A nanobody against an ANTAR domain-containing protein

A histidine stood out on the helical surface of the target, an ANTAR domain-containing protein from unclassified Caudoviricetes. One turn before it lay a glutamate, and around the pair were glycines, alanines and larger nonpolar residues. The binder was a nanobody of 117 residues.

Target sequence: MGGPVSQVLPASHDKGASRMTDTLTTELRAKAELDEICKRLDSAGLLVAEIRGHLLVGNIEAAMAVARKADLDLTRALSGVIRIISELDQHNGR

Starting nanobody sequence: QVQLQESGGGLVQAGGSLRLSCKASGISVSSANMTWYRQAPGKERELVALIDSLGSASTVDSVKGRFTISRDNVQNTVYLEMNNLKPEDTAVYYCNAQRNFGLDDYWGQGTQVTVSS

Residues were numbered sequentially along each chain, not by an antibody scheme. All structures and effects on binding were computed predictions, presumably reasonable guesses, and none was measured.

At the start, the binder's CDR2 loop made most of the contacts, around target Glu50 and His54. Binder Asn33 in CDR1 also rested against target Glu50, and binder Phe101 in CDR3 covered target Gly45. Each variant was made from the best design so far, the incumbent, and compared with it. Replacements were carried forward only where a new incumbent is named.

For the p.Leu54Glu variant, the interface was predicted to bind worse. Binder Leu54, in CDR2, had nestled against target Leu47, Ala65, Val66 and Lys69, whereas the variant could not be placed reliably on the target. The cost of burying a carboxylate in this largely nonpolar patch probably outweighed any attraction to the lysine.

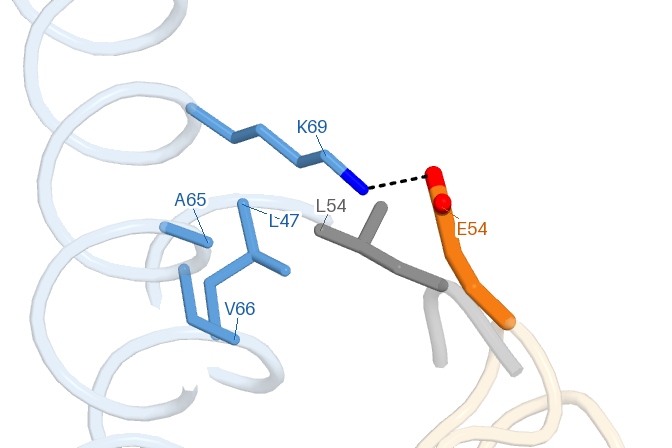
The p.Leu54Glu replacement, with the old side chain in gray, the new one in orange, and target Leu47, Ala65, Val66 and Lys69 in blue. Each close-up shows one of several predicted models, with close polar atoms joined by dashes; the description keeps to bonds found in a majority of the models.

Following p.Asn33Thr and p.Leu54Phe together, predicted binding was reduced. Binder Asn33 had lain against target Glu50, and Leu54 against the patch around target Val66, but no dependable arrangement emerged for the new pair. Threonine branches close to the backbone and phenylalanine brings a broad, rigid ring, so either might have fitted poorly.

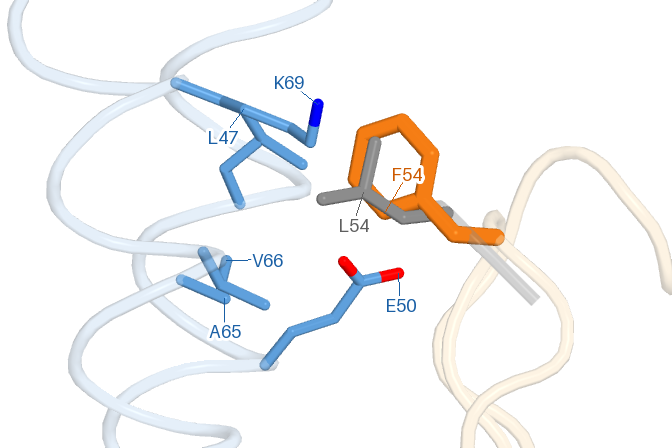
The p.Leu54Phe replacement beside target Leu47, Glu50, Ala65, Val66 and Lys69.

Under the p.Ala57Tyr variant, interaction with the target was expected to be essentially unaffected. Both the old alanine and the new tyrosine in CDR2 only grazed target His54 and Asn59. The much larger side chain apparently found room without finding anything useful to cover, and alanine was kept.

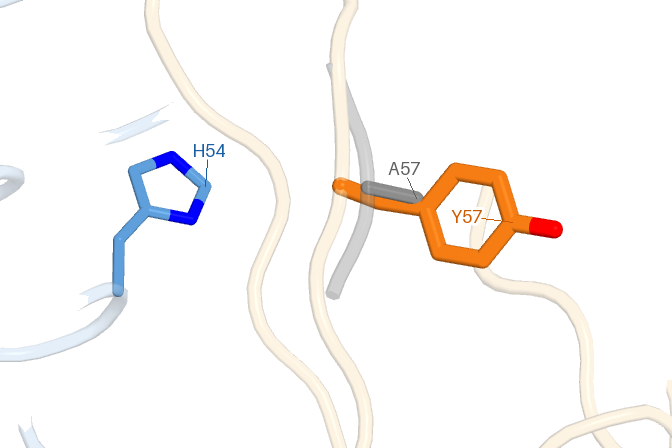
The p.Ala57Tyr replacement near target His54.

Modelled binding under p.Phe101Ile was improved. Binder Phe101 had rested on target Gly45 alone. Ile101 kept that contact, extended it to target Val48 and Ala49, and formed a hydrogen bond between its own backbone and that of Gly45. Glycine leaves a shallow opening on a helix, and the more compact isoleucine may have let CDR3 settle into it. This variant became the incumbent.

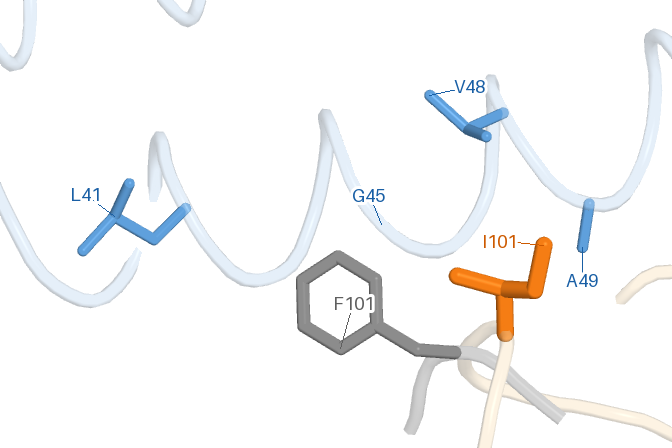
The p.Phe101Ile replacement with target Leu41, Gly45, Val48 and Ala49.

The combined p.Leu54Ile and p.Ser58Glu change was predicted to hurt binding badly. In the incumbent, binder Leu54 touched target Leu47 and Val66, while binder Ser58 hydrogen-bonded to target His54 and Asn59 and leaned on Val57. The variant had no trustworthy position on the target. A long, charged glutamate seemed ill suited to the serine's short-range bonds, although the altered branching at position 54 could also have contributed.

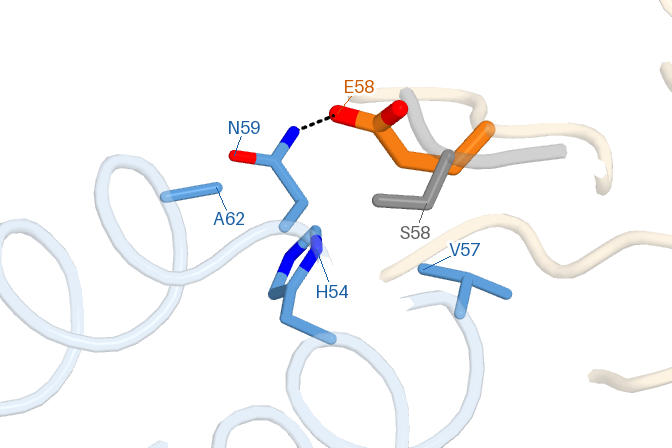
The p.Ser58Glu replacement among target His54, Val57, Asn59 and Ala62.

The computed effect of p.Ser53Lys was strongly unfavorable for binding. Binder Ser53, in CDR2, had touched target Leu46 and hydrogen-bonded to target Glu50 through both backbone and side chain. With lysine, the geometry of the complex became uncertain. Although its charge complemented the glutamate, lysine was probably too long to reproduce the close fit of a small hydroxyl group.

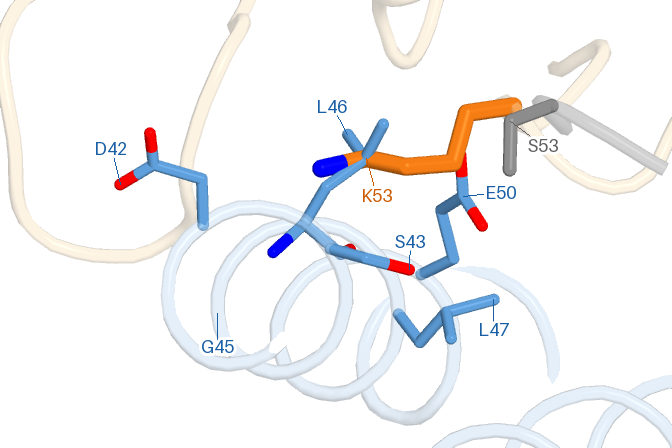
The p.Ser53Lys variant laid onto the incumbent's pose, near target Asp42, Leu46, Leu47 and Glu50.

For the variant carrying p.Ser31Tyr and p.Leu50Ile, the interface was expected to bind worse. In CDR1, binder Tyr31 only brushed target Leu46, as the serine had. In CDR2, binder Ile50 sat on target Gly53, as the leucine had. These contacts explained neither the decline nor which replacement caused it.

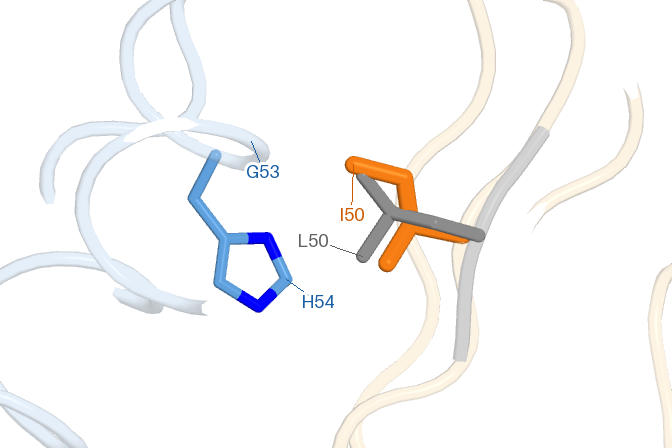
The p.Leu50Ile replacement over target Gly53 and His54.

Following p.Ser28Pro and p.Ser31Lys, both in CDR1, predicted binding was enhanced. Binder position 28 made no lasting contact with the target before or after, and position 31 still only skimmed target Leu46. Elsewhere, binder Gln98 in CDR3 came to rest on target Ala49. Proline restricts backbone motion, so an indirect effect on loop shape was plausible, but neither replacement could be credited alone. Both entered the new incumbent.

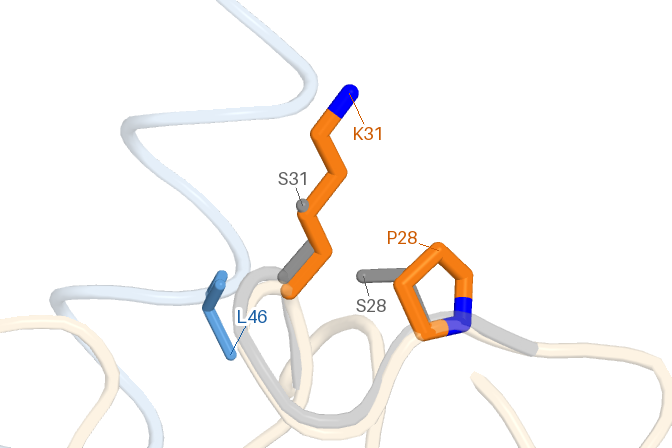
The p.Ser28Pro and p.Ser31Lys replacements, shown with target Leu46.

Computed binding under p.Asn33Leu was greatly improved. Binder Asn33 had met only target Glu50, whereas Leu33 spanned Ala49 and Glu50. The binder's framework residue Leu47 also gained contact with target Val57, and its Ile101 renewed contact with target Gly45, while its Ser53 drew away from target Leu46. Leucine probably suited this spot because the alanine's methyl group and the glutamate's hydrocarbon stem offered a nonpolar surface, which it could cover without stripping water from an amide. This variant became the incumbent.

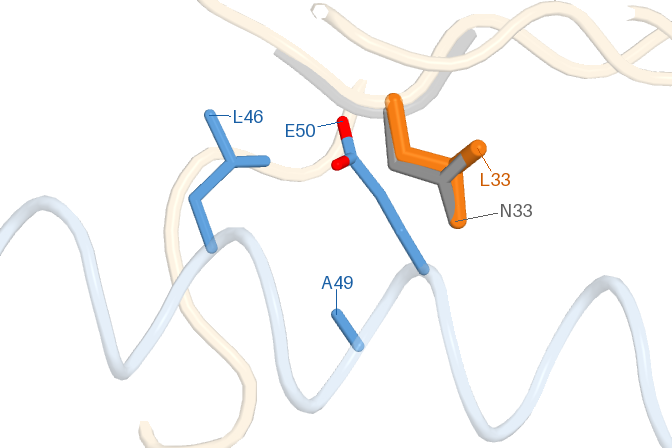
The p.Asn33Leu replacement beside target Leu46, Ala49 and Glu50.

The p.Asn100Tyr change was predicted to hurt binding. Binder Asn100, in CDR3, had lain on target Gly45, and the tyrosine lay on target Asp42 instead. Meanwhile binder Leu33 lost target Ala49, and binder Ile101 lost its packing against Gly45. Accommodating the ring seemed to have disturbed neighbors that were already well seated.

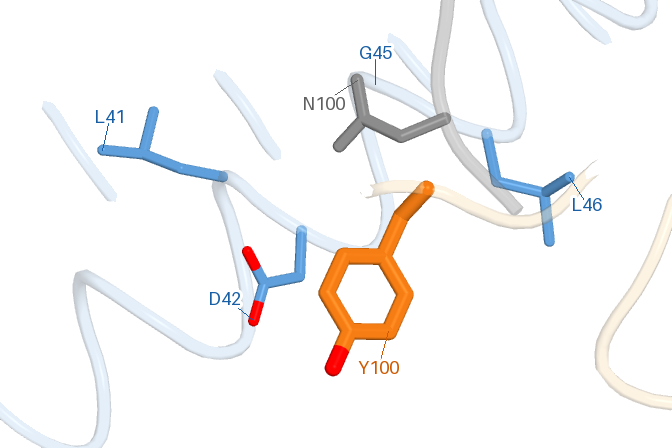
The p.Asn100Tyr replacement with target Leu41, Asp42, Gly45 and Leu46.

The modelled effect of p.Lys31Met was roughly neutral for binding. Methionine, like lysine, made only glancing contact with target Leu46. This suggested that the positive charge at binder position 31 was dispensable, though it did not establish that Pro28 had produced the earlier gain. The incumbent kept its lysine.

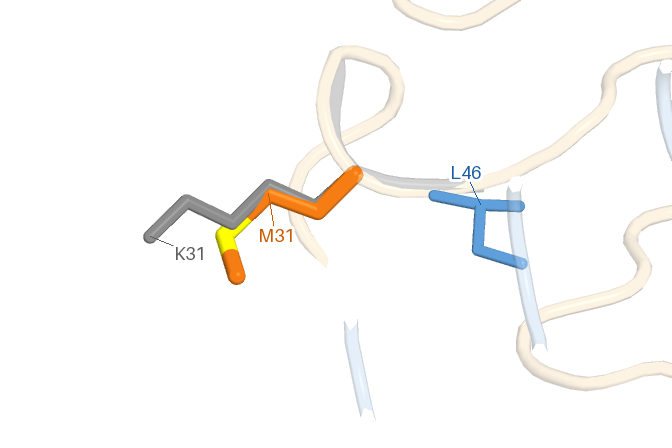
The p.Lys31Met replacement near target Leu46.

For the variant with p.Ser56Asn and p.Ile101Leu, the interface was predicted to bind worse. Binder position 56, in CDR2, stayed at the margin, grazing target His54 and Ala62 and now also Val66. Binder Ile101 had by this stage covered target Gly45, Val48, Ala49 and Arg52, but Leu101 reached only Gly45 and Val48 and lacked the backbone hydrogen bond. Binder Leu33 and Gln98 also lost target Ala49, and binder Asn100 lost target Gly45, although binder Leu54 regained target Leu47. These losses hinted that side-chain branching mattered at position 101, but a contribution from Asn56 could not be excluded.

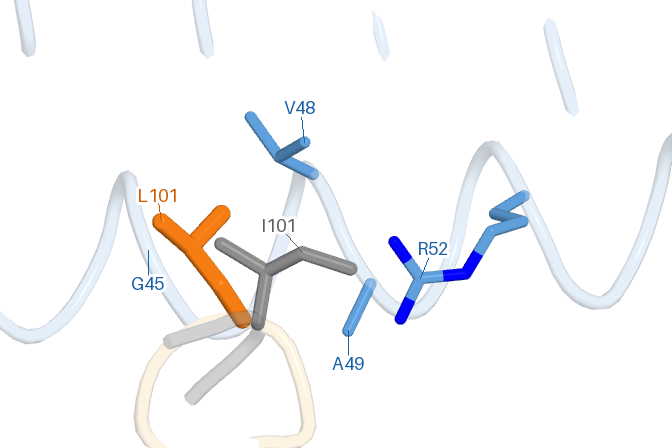
The p.Ile101Leu replacement against target Gly45, Val48, Ala49 and Arg52.

Following p.Ala32Arg, expected binding was sharply reduced. Neither side chain at this CDR1 position did more than brush target Leu46 and Glu50, yet the surrounding contacts shifted. Binder Leu33 gained a backbone hydrogen bond to target Glu50 but lost Ala49, and binder Leu50 exchanged target His54 for Val57. Binder Leu54 picked up target Ala65, and binder Asp52 stopped packing against Glu50. The bulky arginine may have displaced the loops, with the new contacts failing to repay those lost.

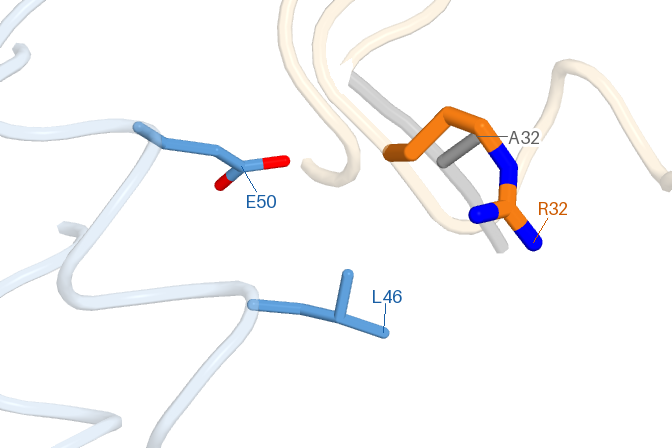
The p.Ala32Arg replacement near target Leu46 and Glu50.

Under the p.Asp52His variant, interaction with the target was predicted to be strongly disfavored. Binder Asp52, in CDR2, had pressed against target Glu50 and His54 and hydrogen-bonded to the latter, despite lying close to the glutamate's like charge. Histidine removed that repulsion, but the variant could not be docked with any certainty. Its ring probably could not match the aspartate's compact hydrogen-bonding geometry.

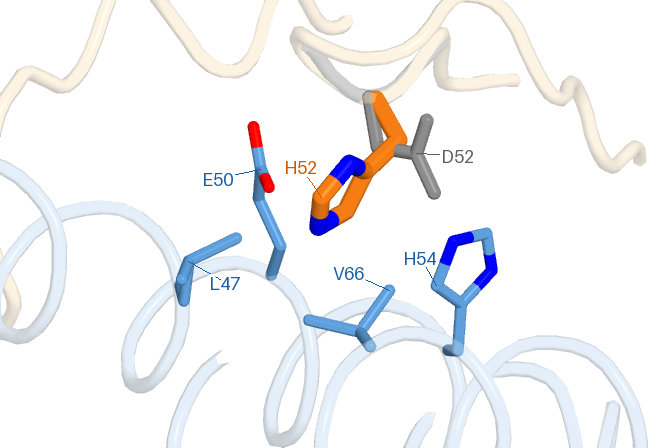
The p.Asp52His variant superimposed on the incumbent's pose, with target Leu47, Glu50, His54 and Val66.

Modelled binding under p.Asp52Leu was severely impaired. Again, no reliable arrangement took the place of the aspartate's contacts with target Glu50 and His54. Leucine resembles aspartate in its branching, but its side chain cannot form hydrogen bonds. Taken together, the two replacements suggested that the snug polar contact with target His54 was worth more than relief from the neighboring negative charge.

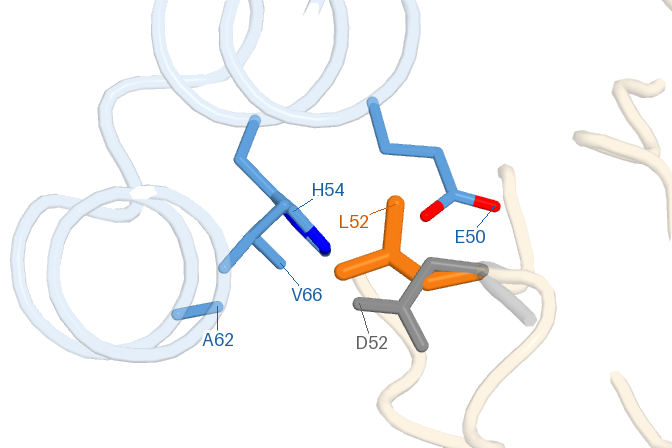
The p.Asp52Leu variant laid onto the incumbent's pose, with target Glu50, His54, Ala62 and Val66.

The p.Leu33Ser change was expected to hurt binding greatly. Binder Ser33 still touched target Glu50 but no longer reached Ala49. Binder Gln98 lost that alanine too, and binder Leu47 and Ser58 both parted from target Val57. New contacts from binder Asp52, Ser53 and Leu54 to target Val66, Leu46 and Leu47, respectively, did not compensate. Like the original asparagine, serine seemed too short and polar to cover this part of the helix.

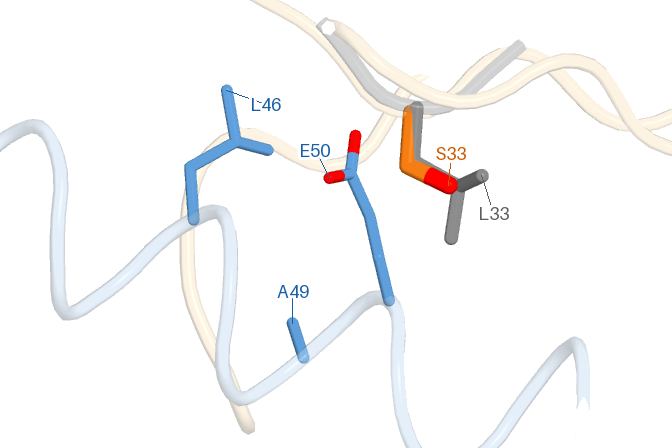
The p.Leu33Ser replacement beside target Leu46, Ala49 and Glu50.

The computed effect of p.Ile101Asn was unfavorable for binding. Binder Asn101 kept the backbone hydrogen bond to target Gly45 and still lay against Gly45 and Val48. It lost target Ala49, however, and traded packing on target Arg52 for a hydrogen bond. Binder Gln98 and Asn100 also lost target Ala49 and Gly45, respectively. The added polar bond was apparently worth less than isoleucine's nonpolar fit.

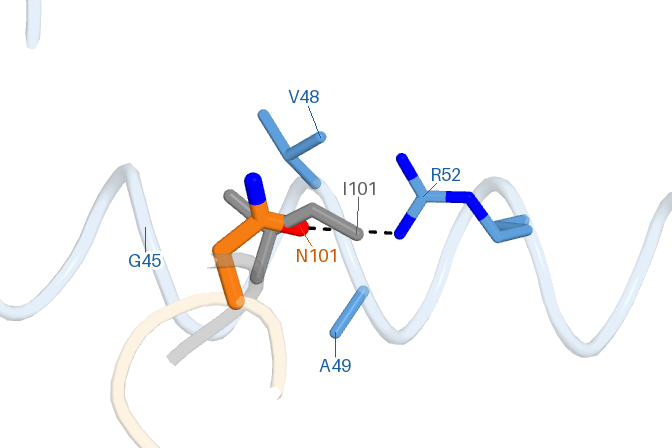
The p.Ile101Asn replacement with target Gly45, Val48, Ala49 and Arg52.

The best design overall carried p.Ser28Pro, p.Ser31Lys, p.Asn33Leu and p.Phe101Ile. It was predicted to bind far better than the starting nanobody, with moderate confidence in the modelled interface.

Final nanobody sequence: QVQLQESGGGLVQAGGSLRLSCKASGIPVSKALMTWYRQAPGKERELVALIDSLGSASTVDSVKGRFTISRDNVQNTVYLEMNNLKPEDTAVYYCNAQRNIGLDDYWGQGTQVTVSS

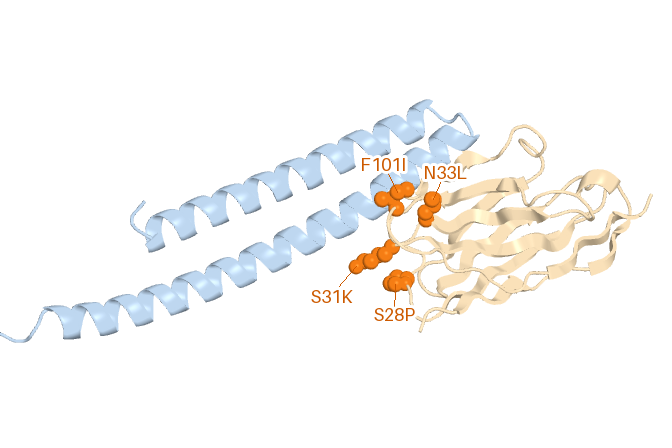
The whole final complex, with the target in pale blue, the binder in pale orange, and the side chains that differ from the start as orange spheres.

Against this target, the predictions favored a compact polar center flanked by closely fitting aliphatic side chains. At the center, binder Asp52, Ser53 and Ser58 supplied hydrogen bonds to target Glu50, His54 and Asn59, although Ser58 was never varied alone. On one flank, the predictions preferred leucine at binder position 33, over target Ala49 and Glu50, and isoleucine at position 101, over target Gly45, Val48, Ala49 and Arg52, with binder Gln98 and Asn100 alongside. On the other flank, binder Leu47 covered target Val57, binder Leu50 covered target Gly53 and His54, and binder Leu54 covered target Val66 and Lys69.

The predictions disfavored small polar residues at binder positions 33 and 101, glutamate at 54, and bulky additions such as arginine at 32 or tyrosine at 100, while single replacements at the peripheral positions 31 and 57 made little difference. They also argued against choosing by charge alone: near target Glu50, both introducing lysine at binder position 53 and removing aspartate from position 52 carried a heavy cost in predicted binding.